# Mutations in a nanobody designed against a SnoaL-like protein

A tryptophan lined the largely hydrophobic pocket of the target, a SnoaL-like domain-containing protein from Actinomycetes. In the starting model, the nanobody's CDR3 loop reached into this pocket, while CDR1 rested against a nearby helix and strand. All structures and binding effects described here, however plausible, were computed rather than measured.

Target sequence: MPDATAAAVHEHVRAFNARDLDALMRGFTEDAVWITGTTTVRGHAALTELFAGAMAELLPTLTVQSLLAGTDRAACQLVETLTVAGEQRICSIAGFYELRDGRIASAKIYREGSADV

Starting binder: EVQLVESGGGVVQPGGSLRLSCAASGFRFSLYFLYWYRQAAGIERELIASITPDGDTKYADSVKGRFTISRDNSENTMYLQMNSLRAEDTGLYYCVKRFLGPYSDIDDEALLHWGQGTLVTVSS

A model of the two together, with the target as the first chain:
């Protein structure tokens, strides 16, 4: 089960980096909850818009630095590289994921240097 | 396409009131931090009010107690009620939307979406 949990997180990162929105969304439960900083985004329609917007505008790339996986939970240390107005930005991120039936049911995303937790 | 359209600007005497509106489309309005900025001639843009998705507000000291920001998520509209207007409130008022990312939180001006602005003139 930890291997399956780790595989789900790695597949999420792969689909994100590939700009494969269909594959990305198949990795979420229908009622998935994504908490980015202090903002809560619920369900496939809102999540699709959230991820599509980032993919379209910022050339984002996630790199997994470290991953700890349990049976149905994972913690992931990530670096995200973005392009903003032609300049590269690098952001350090911690993601905490909860899975249900091999799909992400919830995530809480923390950002280094953010006052909003 | 993100669109922010301000309205409600005009000419008003000192001590008067105006209500600005910002009609929004092209994004899930209820998820986003929204802002009012203003710009007087020859001066840098000034952030004057902000409102969170949950309705929490902050104000610049220059407008605190006189201006009220609000939002109606069912109508995709943000408002600025401006009371006790002063000559120094004259300027172009902008509705502004912040970018929201699934992983990074970036507050760079290059990622802000700006309306075209509505002009407020306070003159006797």
């Amino acid at each position: 089960m930890p291997d399956a949990t780790a595989a789900a997180v790695h597949e999420h990162v792969r689909a994100f980096n590939a700009r494969d929105l269909d594959a990305l969304m198949r990795g979420f439960t229908e009622d998935a909850v994504w908490i980015t900083g202090t903002t809560t985004v619920r369900g496939h329609a809102a999540l699709t818009e959230l991820f599509a917007g980032a993919m379209a505008e910022l050339l984002p790339t996630l790199t997994v630095q470290s991953l700890l996986a349990g049976t149905d939970r994972a913690a992931c240390q990530l670096v995200e590289t973005l392009t903003v107005a032609g300049e590269q930005r690098i952001c350090s991120i911690a993601g905490f994921y909860e899975l249900r039936d091999g799909r992400i049911a919830s995530a809480k995303i923390y950002r280094e240097g953010s006052a909003d937790v | 396409e993100v669109q922010l359209v301000e309205s409600g600007g005009g000419v008003v005497q000192p001590g008067g009131s105006l209500r600005l509106s910002c009609a929004a489309s092209g994004f899930r309005f209820s998820l986003y931090f929204l802002y009012w900025y203003r710009q007087a001639a020859g001066i840098e843009r000034e952030l004057i009010a902000s409102i969170t998705p949950d309705g929490d507000t902050k104000y610049a000291d220059s407008v605190k107690g006189r201006f009220t920001i609000s939002r109606d998520n069912s109508e995709n509209t943000m408002y600025l009620q401006m009371n006790s207007l002063r000559a120094e409130d004259t300027g172009l008022y902008y509705c502004v939307k912040r970018f929201l990312g699934p992983y990074s939180d970036i507050d760079d001006e290059a990622l802000l979406h700006w309306g075209q602005g509505t002009l407020v003139t306070v003159s006797s």

Residues are numbered sequentially along each chain, not by an antibody scheme. Each round made one mutation in the incumbent, the best binder up to that point.

## Round 1: Y103->F

Binder Y103 sat in the pocket among target F16, W34, L62, L78, I93 and I109, hydrogen-bonding to H12 and Y97. The mutant was predicted to bind about as well as the incumbent and was not kept. Phenylalanine lost both hydroxyl bonds but added contacts with target F51 and E80, which may have compensated.

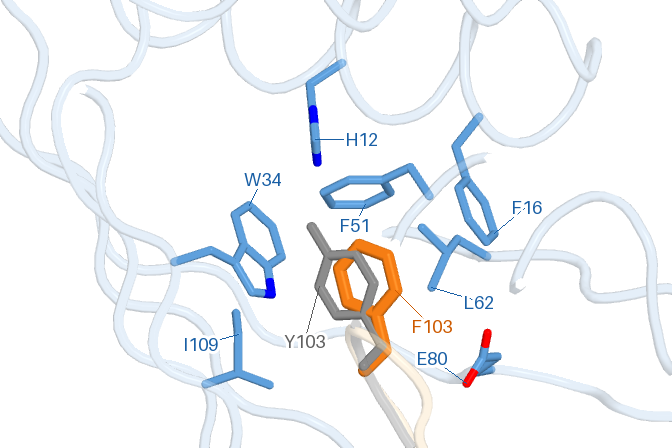
Y103->F near target H12, F16 and W34, with the old side chain gray, the new one orange and target residues blue. Dashes in these pictures mark polar contacts in a single prediction; only those that persist from model to model count as bonds in the text.

## Round 2: I106->L

Binder I106, in CDR3, lay against target L82. With leucine, predicted binding weakened sharply. No reliable pose emerged, so contacts could not explain the cost of moving a side-chain branch.

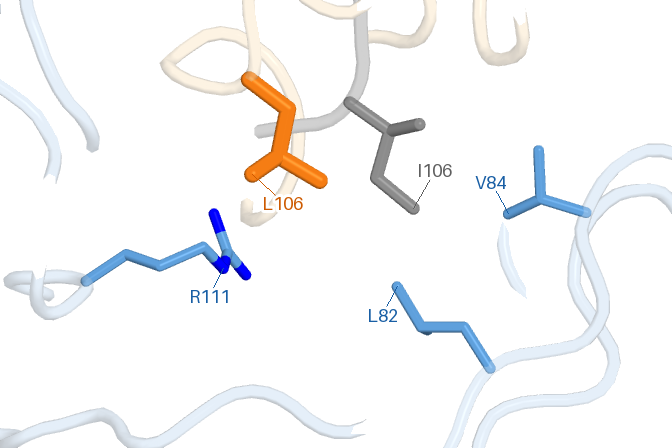
I106->L beside target L82, V84 and R111.

## Round 3: F33->Y

Binder F33, in CDR1, only grazed target T39. The tyrosine form was predicted to grip far less tightly. It could not be placed with confidence, leaving the role of the added hydroxyl unclear.

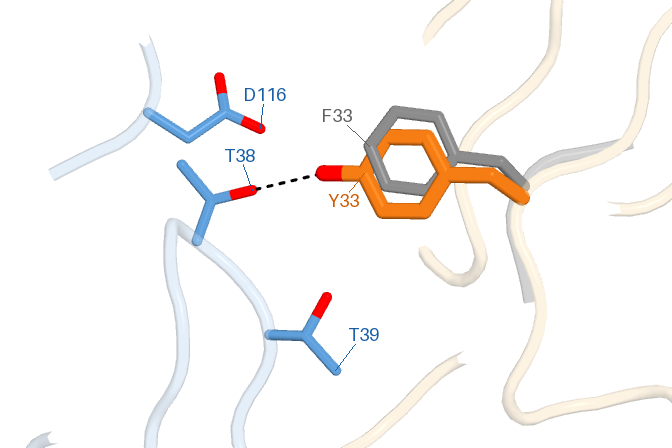
F33->Y with target T38, T39 and D116.

## Round 4: L31->V

Binder L31, in CDR1, made a hydrophobic contact with V41 on a target strand. Incorporating valine greatly reduced computed affinity. The shorter side chain may have fitted this surface poorly, but the pose was too uncertain to tell.

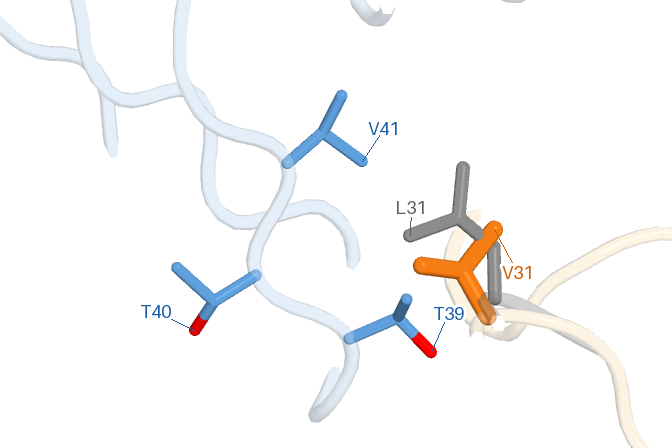
L31->V, laid onto the incumbent's pose, near target T39, T40 and V41.

## Round 5: I106->V

This mutation trimmed a carbon from binder I106, the partner of target L82. The mutant was expected to bind much as the incumbent did and was set aside. Valine still reached L82, perhaps because it branches as isoleucine does. Elsewhere, small rearrangements added contacts with target T39 and E57 and broke the salt bridge between binder R28 and target E49.

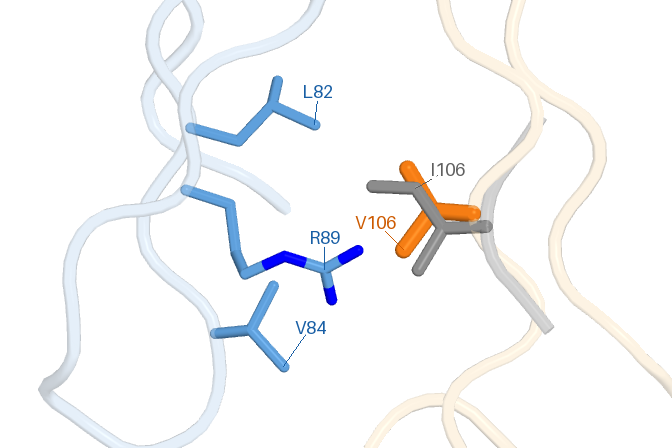
I106->V beside target L82, V84 and R89.

## Round 6: L31->M

Unbranched methionine replaced binder L31, which touched target V41. With this mutation, modelled binding weakened greatly. No dependable pose was available to show why, though hydrophobicity alone seemed insufficient here.

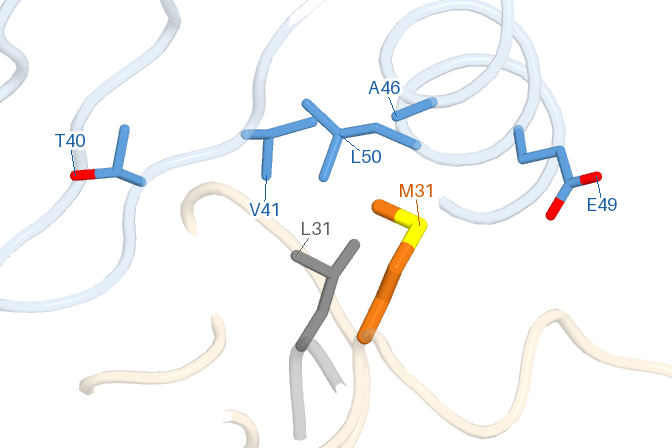
L31->M near target V41, A46, E49 and L50.

## Round 7: R28->N

Binder R28, in CDR1, lay along target helix residues A46 and E49 and formed a salt bridge with the latter. The asparagine form was predicted to grip much less tightly. Its pose was unresolved, and the missing salt bridge was a doubtful explanation, since I106->V had lost it at no evident cost.

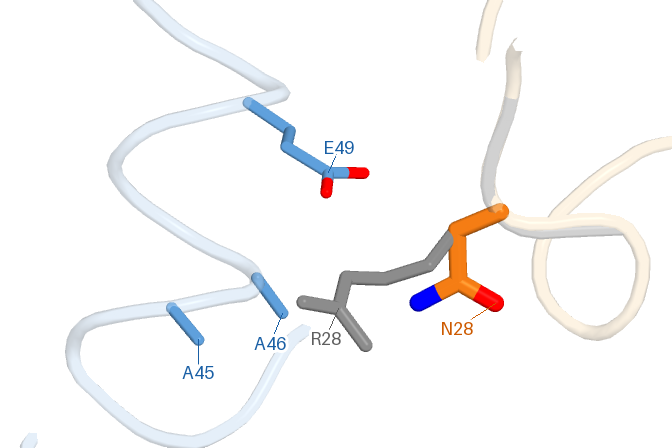
R28->N, laid onto the incumbent's pose, with target A45, A46 and E49.

## Round 8: G101->A

Binder G101, in CDR3, hydrogen-bonded through its backbone to target T36 and R111. Incorporating alanine left predicted affinity about the same, and the starting design remained the incumbent. Both bonds survived, suggesting that there was room for a methyl group but little use for one.

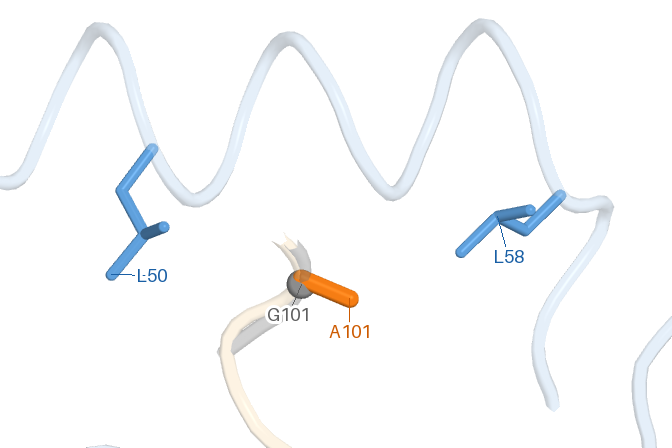
G101->A near target L50 and L58.

## Round 9: S104->G

Binder S104, in CDR3, touched target C91 and hydrogen-bonded to target E80 through both side chain and backbone. The mutant was predicted to bind more avidly and became the incumbent.

The glycine backbone bonded to target T36 instead. New hydrogen bonds also joined binder Y32 to target E49 and the binder D105 backbone to target R111, while some contacts lapsed, including that of binder L31 with target V41. Glycine permits backbone angles that other residues resist, which may have let the loop settle more comfortably.

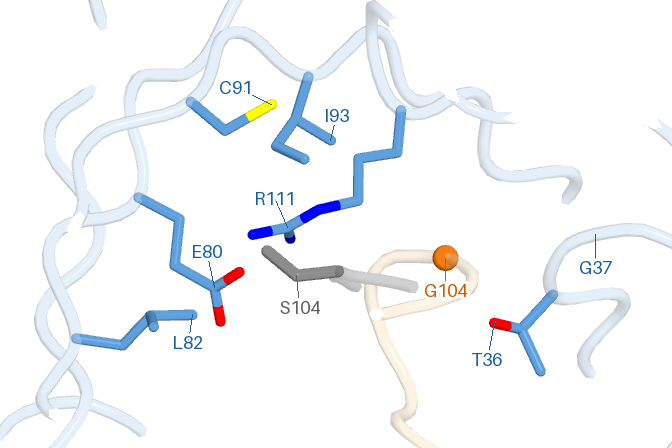
S104->G among target T36, E80, C91 and R111.

## Round 10: P102->V

Binder P102, in CDR3, nestled among target W34, L50, F51 and A54, with a backbone hydrogen bond to W34. With valine, predicted binding fell far below that of the S104->G incumbent. Valine kept these contacts and added target F16, but the binder shifted and CDR1 lost hydrogen bonds to target E49. The proline ring probably held the loop in a shape that suited the wider interface.

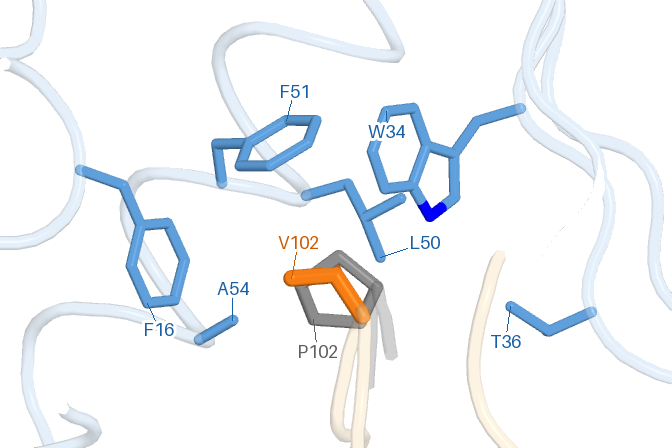
P102->V among target F16, W34, L50 and F51.

## Round 11: Y32->W

Binder Y32, in CDR1, hydrogen-bonded to target E49. The tryptophan form gripped far less tightly in the prediction. It made no stable target contact, plausibly because the bulkier ring could not put a donor where the tyrosine hydroxyl had been.

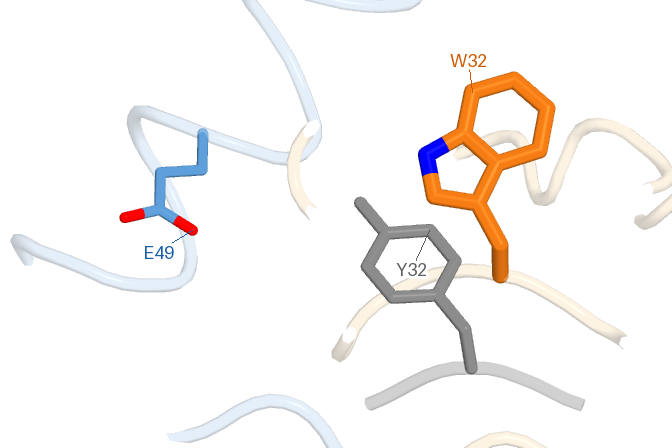
Y32->W with target E49.

## Round 12: L111->M

Binder L111, in CDR3, rested against target L58 and V84. Incorporating methionine reduced expected affinity. Both contacts persisted, but hydrogen bonds rearranged, and those gained in round 9 disappeared. The more flexible side chain may have braced the loop less well.

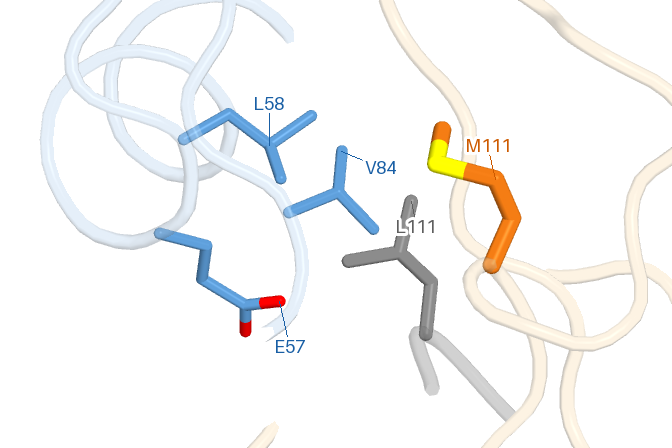
L111->M beside target E57, L58 and V84.

## Round 13: R28->Y

Binder R28 now touched target A45, A46 and E49, holding E49 by a salt bridge and a backbone hydrogen bond. The mutant was predicted to bind less avidly than the incumbent. Tyrosine kept the backbone bond but lost the A45 contact and put no polar side-chain bond in place of the salt bridge, which may account for the decline.

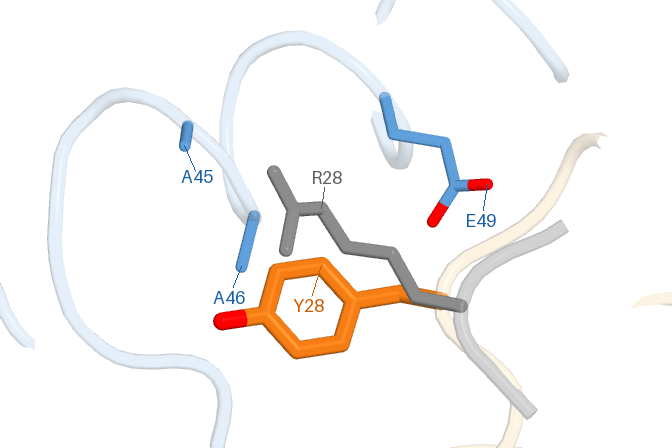
R28->Y with target A45, A46 and E49.

## Round 14: Y103->E

Glutamate replaced binder Y103, which occupied the hydrophobic pocket and hydrogen-bonded to target H12. With this mutation, predicted binding held roughly steady, and the incumbent stayed. Glutamate touched only target L62, E80 and I93 and kept the backbone bond to R111. Losing aromatic packing and placing an acid beside another would normally be costly, and the contacts did not explain the tolerance.

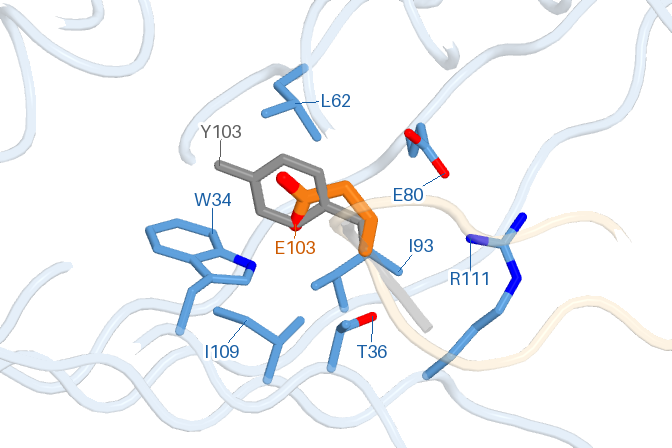
Y103->E among target L62, E80, I93 and R111.

## Round 15: R28->T

Threonine replaced binder R28, the salt-bridge partner of target E49. This form was predicted to grip more tightly, making R28->T/S104->G the incumbent. Threonine retained the backbone bond to E49 and added a side-chain hydrogen bond to it. Because asparagine, also small and polar, had fared badly in the starting design, the gain may have depended on the exact placement of the hydroxyl.

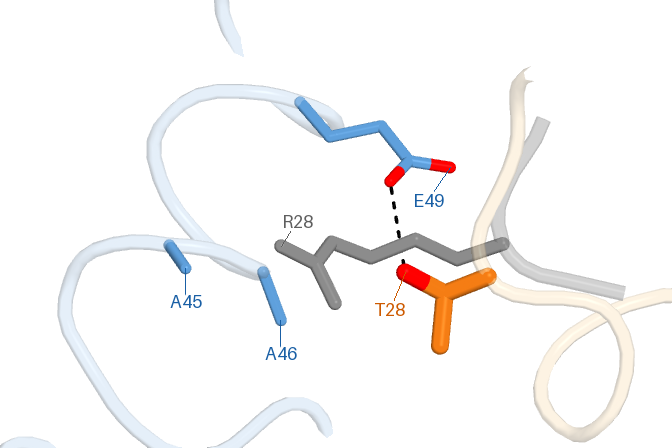
R28->T beside target A45, A46 and E49.

## Round 16: L100->A

Binder L100, in CDR3, pressed against target T39 and L50. Incorporating alanine boosted computed affinity, and the mutation was kept.

Alanine only brushed those residues, but binder L31 now met target E49 and L50, and binder F33 met target T38. Removing bulk may have let CDR1 pack closer, outweighing the loss of the bonds from binder Y32 and the T28 backbone to target E49.

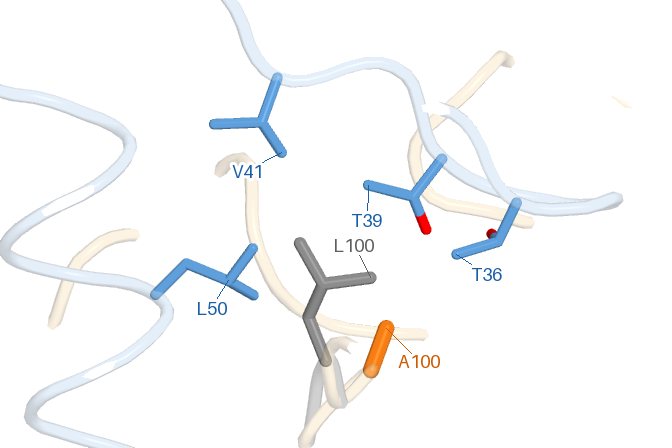
L100->A near target T36, T39, V41 and L50.

## R28->T/L100->A/S104->G

The best design carried these three mutations. It was predicted to bind far better than the starting nanobody, and its interface was modelled with confidence.

Final binder: EVQLVESGGGVVQPGGSLRLSCAASGFTFSLYFLYWYRQAAGIERELIASITPDGDTKYADSVKGRFTISRDNSENTMYLQMNSLRAEDTGLYYCVKRFAGPYGDIDDEALLHWGQGTLVTVSS

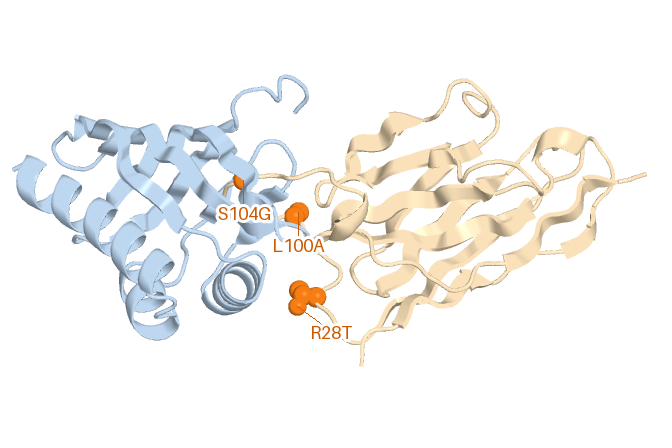
The whole final complex, with the target pale blue, the binder pale orange and the side chains that differ from the start as orange spheres.

## What the predictions favored

The predictions favored a CDR3 loop with rigid proline at binder position 102, against target W34, together with flexible glycine at 104 and small alanine at 100. Binder Y103 filled the pocket, yet phenylalanine and glutamate were tolerated there, and all kept the backbone bond to target R111. Position 101 accepted glycine or alanine.

The hydrophobic patch of target L58, L82 and V84 was best served by isoleucine or valine at binder 106 and leucine at 111. Near target E49, the preferred CDR1 had threonine at 28, leucine at 31 and tyrosine at 32, followed by phenylalanine at 33 against target T38. In the final model, CDR2 also engaged target T38 to T40, and binder K58 and D108 formed salt bridges with target D116 and R89, respectively, although none of these positions was varied.

The predictions argued against asparagine or tyrosine at binder 28, valine at 102 and larger aromatics at 32 or 33. They also disfavored treating aliphatic side chains as interchangeable: valine or methionine at 31, leucine at 106 and methionine at 111 all lowered predicted affinity.